# Reading the interface between a minibinder and Csm3

The target is Csm3, an endoribonuclease of a bacterial CRISPR system: MKIQQIKKITGKIKIETGLHIGASTDALEIGGMDNPIIKDPMTRLPYIPGSSLKGKMRSLMEWKLGKISINGSLCSCGAEDCPICRVFGAGISRDKDQDAKRRGPTRLIVRDASLSQEFIDKADLIIEEKSENSINRVTAEANPRPLERVAPGVTFNLEIVYRVLDTGDGGAKDEELFKTIVIESLKLLQNDYLGGGGSRGNGKISFIDLKDEVGTPISFS

The starting design is a 65-residue minibinder: HEVSNMSDEEFEKLIKKWKKEYEAKGTATMEEMQEIMDLFDFEDLSDEKFGMADKLLDLLMQLYQ

Modelled complex:
């Protein structure tokens, strides 16, 4: 199996409506912030985890292509050549049979999206706090709880890397899936949301200034 | 070379060693990824070894410039 090419997408993720990506379960310590956003532990600045982006991209493609009802089902990931498993990796513990190994390693990596340089010195402008009323069902007390959000207009640095492997086809299948899975998932994400509170209008994003590995602009047309 | 004949313990030690080396170096090239892929005949790996190899190659992609 031979690496034919490594493709890249670089550009900006623009926040259109307040973005809340909650801190991990490791932030459930006693006395911690109720609703913090995830931050880089070294810089204390917000970032978008690559896993959050990749997970949402995968979810949208699973919905679009996915495991639908028997009455119109696309092939499940139990089939030998699942495009979702090929691009995003085998996330399920027991599907690593001989056919999974023939697909080879995961094609797609989504890097953590760091805060754009122009916002690093503007912490007061980039993180908004919203009050949210809650009632403690044990005490019956109403507690205003701050919810952190990344403000609209803030940008993050997008970087996606994708392996085109020649699995006996000169890389033709992975070239196709870059368009039909990777690019398509980004289009779908712009029409959906990232993070928490999407039903309340939170987490709308757009992709701007997208370029490939040689600096050529990428259009979603 | 066939790393498929290594014990799971020896294979895990090799993966951990490479992970530390690449993390310390902070970069990875296409050629280095290809060399590692050539060592891993993926069809011959056990399921556990395949998972470790896939994660190592994900790390190298994270470090690719």

The site combines the target's N-terminal residues (M1 to K8), strand residues including I109, V161 and R163, and a stretch of helix and loop around K101, R102 and P105. The binder meets it with helix 2, helix 3, the loop connecting them and its C-terminal tail. All structures and binding effects here are computed rather than measured, however plausible they seem.

## The binder's tail and helix 3

Q: The backbone of binder Q65, the last residue, hydrogen-bonds to target K8. Would you expect Q65S to destabilise the complex?

A: No, predicted stability stays about the same, and the starting design is kept. S65 only grazes K8, suggesting that the terminal hydrogen bond contributes little.

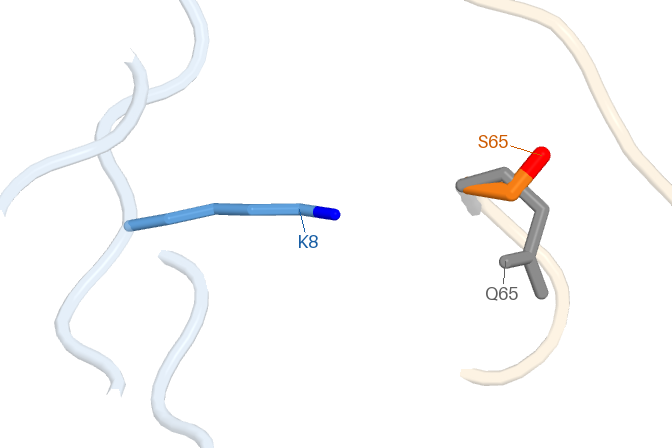
Q65S beside target K8, with the old side chain gray, the new one orange and target residues blue. The close-ups each come from a single predicted structure, whose polar contacts are dashed; the discussion ignores those that don't recur across predictions.

Q: In helix 3, binder M61 lies against target I6, I109, V161, Y162 and R163, and its backbone bonds to R111. True or false: M61L weakens binding.

A: False, predicted binding strengthens, and this becomes the best design so far. L61 keeps these contacts except Y162. Elsewhere, binder M33 reaches target I6 and binder Q62 leaves target I109. Leucine may fit this largely hydrophobic patch with less flexibility to lose than methionine.

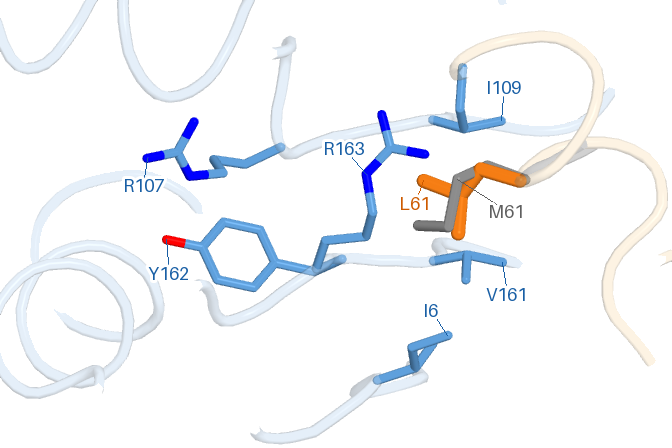
M61L among target I6, I109, V161, Y162 and R163.

Q: Binder F50, in helix 3, rests on target A100, K101 and G104. Is the F50I variant going to bind worse?

A: Yes, it is predicted to bind worse, so F50 stays. I50 misses G104, and other losses include the salt bridge from binder E43 to target R102. Isoleucine probably cannot cover the surface that an aromatic ring does.

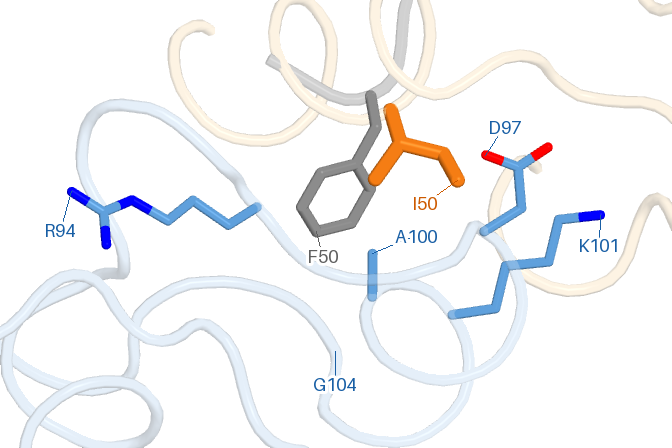
F50I near target A100, K101 and G104.

Q: Binder L61 sits against target I6, I109, V161 and R163. Would you expect L61Q to destabilise the complex?

A: No, computed stability is about equal, and L61 remains. Q61 leaves I6 but hydrogen-bonds to target R163 and the backbones of R107 and V161. These polar bonds may offset the lost hydrophobic contact.

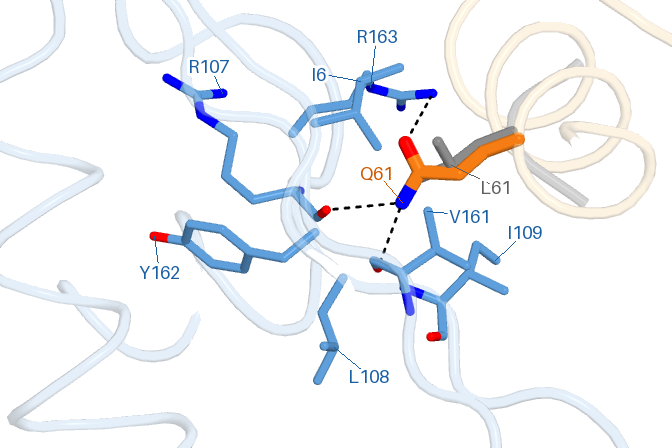
L61Q among target I6, R107, I109, V161 and R163.

Q: In the tail, binder Y64 touches target I6 and K8, and its backbone bonds to R111. True or false: Y64W makes a weaker binder.

A: False; predicted binding barely shifts, and Y64 is kept. W64 holds the same contacts and adds target V161, so extra ring surface seems to offer little here.

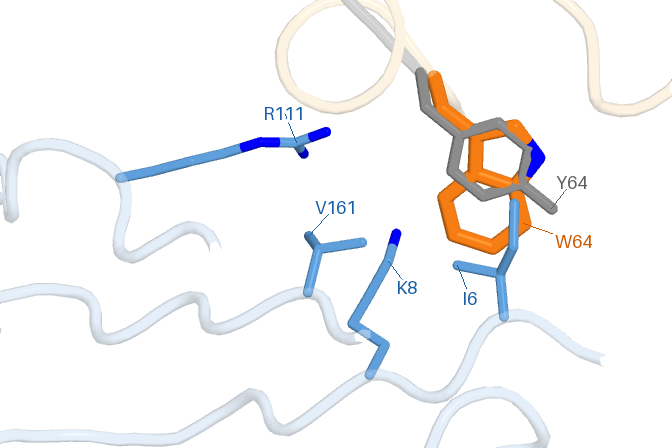
Y64W with target I6, K8, R111 and V161.

## The connecting loop and the surface around target P105

Q: Binder E43, in the connecting loop, lies against target R102 and forms a salt bridge with it. Is the E43F variant going to bind worse?

A: Yes, modelled binding is worse, so E43 stays. F43 loses R102, while its backbone bonds to target K101. An uncharged ring probably cannot replace the attraction between glutamate and arginine.

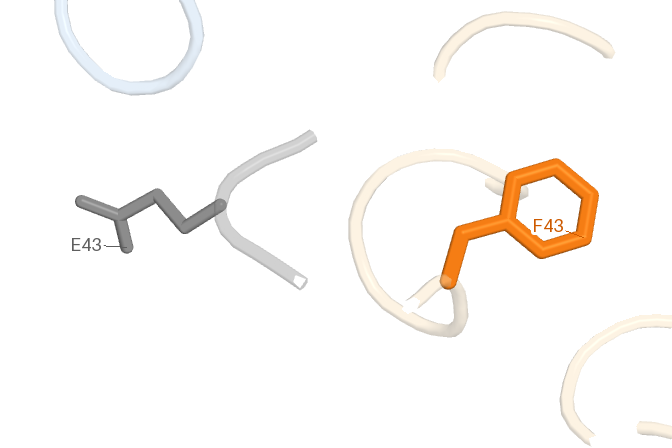
E43F, with the earlier binder overlaid on the new pose and no target residue near enough to draw.

Q: Next door, binder F42 nestles against target M1, K101 and P105. Would you expect F42Y to destabilise the complex?

A: Yes, the complex is predicted to be less stable, and F42 is retained. Y42 keeps M1 and P105 but loses K101, and binder E43 separates from target R102. Accommodating the added hydroxyl may shift the loop.

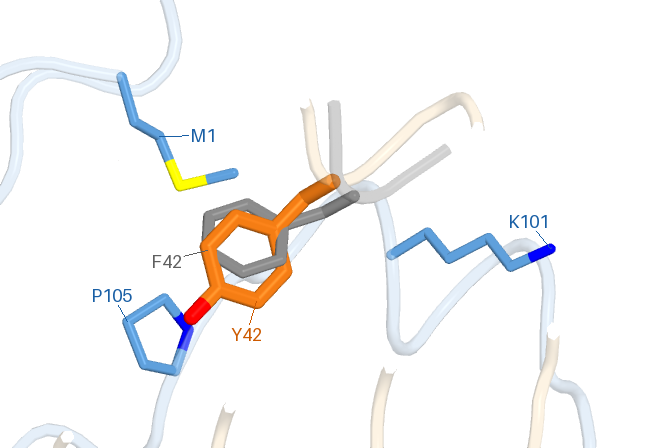
F42Y beside target M1, K101 and P105.

Q: Binder L57, in helix 3, touches target P105, and its backbone bonds to R163. True or false: L57F weakens binding.

A: False, predicted binding is stronger, and L57F joins M61L in the best design so far. F57 keeps the same partners. Binder F42 gains target G104, while binder M33 loses target I6 and binder D58 loses its salt bridge to target R163. The contacts alone do not explain the gain, though aromatic rings often sit well against proline.

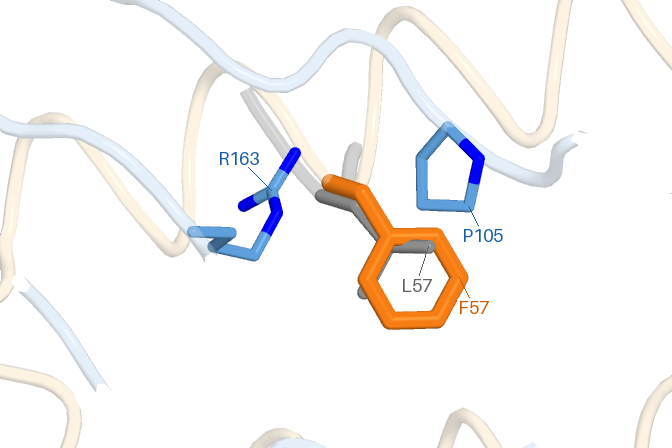
L57F with target P105 and R163.

Q: In helix 2, binder M37 contacts target M1, I3, P105 and L165. Is the M37L variant going to bind worse?

A: No, it is expected to bind about equally, and M37 stays. L37 reaches only M1 and I3, and binder F42 and F50 lose target M1 and G104, respectively. Hydrophobic contact with the target's N-terminus may be enough at this position.

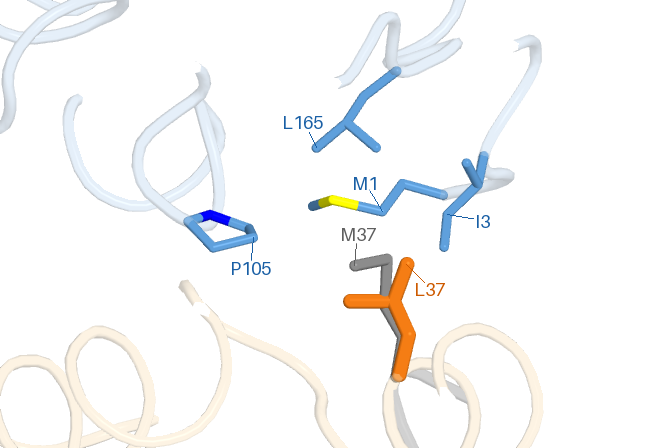
M37L among target M1, I3, P105 and L165.

## Across the target's strands and loops

Q: Binder L61 still lies against target I6, I109, V161 and R163. Would you expect L61Y to destabilise the complex?

A: Yes, predicted stability falls sharply, and L61 is kept. No reliable bound arrangement emerges, so the new contacts are unknown. A space that accepts leucine, methionine and glutamine is probably too tight for tyrosine's rigid ring.

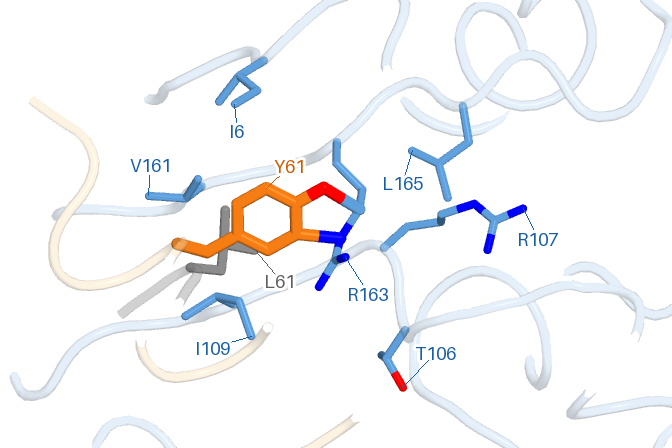
L61Y amid target I6, I109, V161 and R163.

Q: Binder F42 now touches target M1, G104 and P105. True or false: F42V makes a weaker binder.

A: True, predicted binding is far weaker, so F42 remains. The variant cannot be placed on the target with confidence. Valine is probably too short to span the surface that phenylalanine covers.

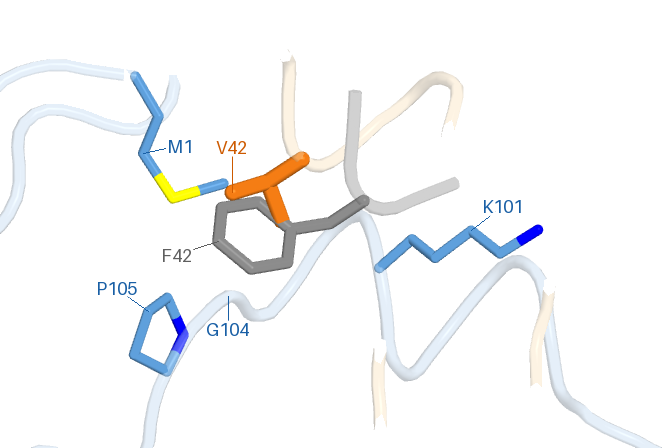
F42V near target M1, K101, G104 and P105.

Q: Binder M33, in helix 2, only brushes target I3, I6 and R163. Is the M33Q variant going to bind worse?

A: No, it is predicted to bind better, and M33Q enters the best design so far. Q33 hydrogen-bonds to target R163, binder F57 now leans on that arginine, and binder M30 reaches target Q5. The amide likely turns a loose contact into a specific one and may steady R163 against the ring.

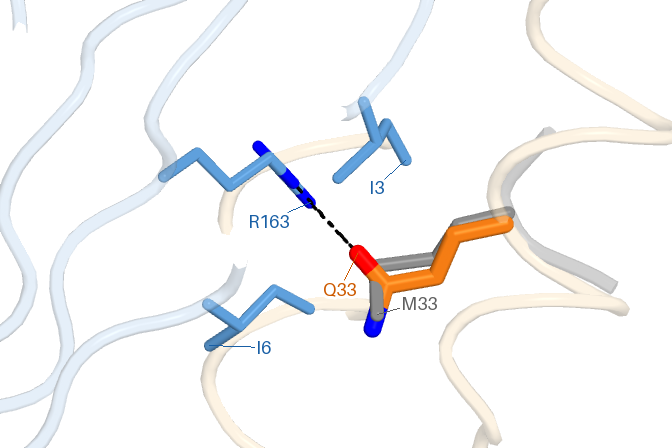
M33Q with target I3, I6 and R163.

## Around target K101

Q: The backbone of binder L45, in the connecting loop, hydrogen-bonds to target K101. Would you expect L45K to destabilise the complex?

A: Yes, the modelled complex is far less stable, and L45 stays. With no dependable placement of the variant, contacts cannot explain why. Lysine may be repelled by target K101 and R102, or leucine may be needed to shape the binder's loop.

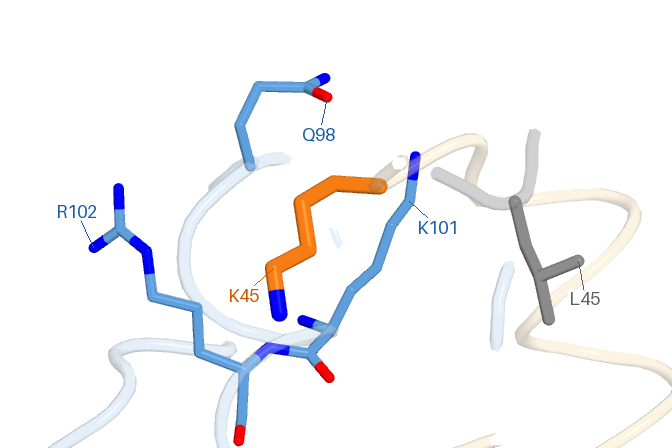
L45K overlaid on the earlier design's pose, near target Q98, K101 and R102.

Q: Binder F50 now rests on target I92, K101 and G104. True or false: F50Y weakens binding.

A: False; computed binding hardly moves, and F50 is kept. Y50 retains K101, leaves I92 and hydrogen-bonds to the G104 backbone, while the backbones of binder E43 and L45 bond to target Q98. Together with F50I, this suggests that the ring matters more than the hydroxyl.

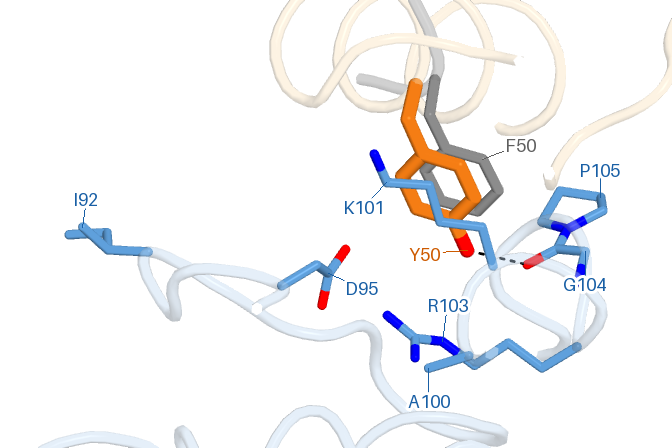
F50Y among target I92, K101, G104 and P105.

Q: Binder F42 covers target M1, G104 and P105. Is the F42R variant going to bind worse?

A: Yes, predicted binding is worse, and F42 stays. R42 gives up that packing, while its backbone bonds to target K101. Binder D41 bonds to the target M1 backbone, but binder E43 and D47 lose their salt bridges. A flexible, positive side chain probably suits neither this nonpolar patch nor its basic neighbours.

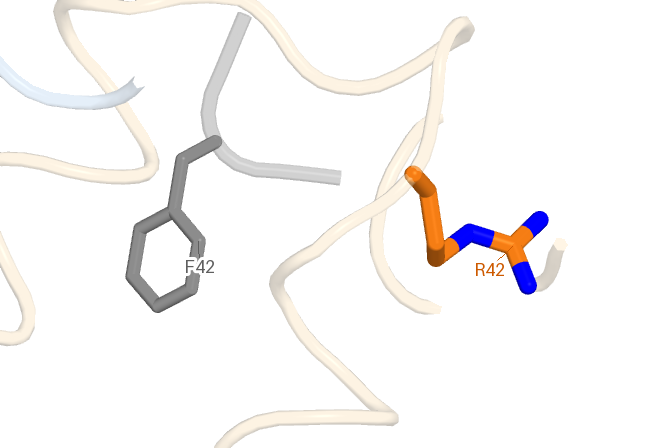
F42R, with the earlier binder overlaid on the new pose and no target residue near enough to draw.

## The whole interface

The best design overall is M33Q+L57F+M61L. Its interface is modelled with confidence, and its predicted binding is far better than that of the start.

Its sequence is: HEVSNMSDEEFEKLIKKWKKEYEAKGTATMEEQQEIMDLFDFEDLSDEKFGMADKLFDLLLQLYQ

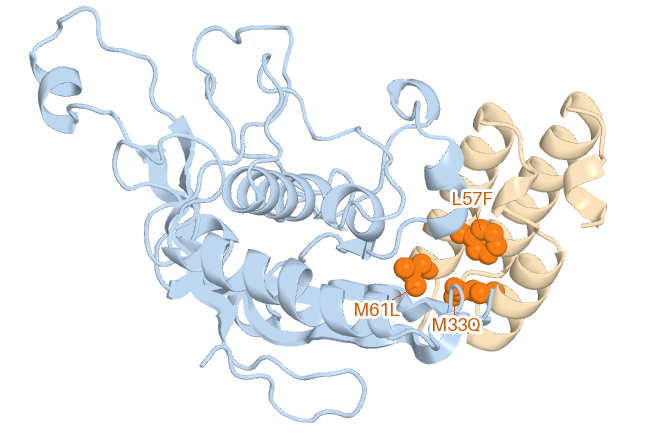
The final complex, with the target pale blue, the binder pale orange and the side chains of M33Q+L57F+M61L as orange spheres.

## What Csm3 wants from a binder

The predictions favor closely fitted nonpolar side chains. At binder position 61, leucine suits the patch around target I109 and V161, although hydrogen-bonding glutamine does about as well. Phenylalanine is preferred at binder 42 and 57, beside target P105, and either phenylalanine or tyrosine at binder 50, against target K101.

They also favor polar partners for the target's arginines: glutamine at binder 33 for R163, and glutamate at binder 43 for R102. Binder positions 37, 64 and 65 tolerate the substitutions tried.

The mutations most worth avoiding are L61Y, F42V and L45K, which bring the largest predicted losses. The predictions also disfavor tyrosine or arginine at binder 42, phenylalanine at 43 and isoleucine at 50.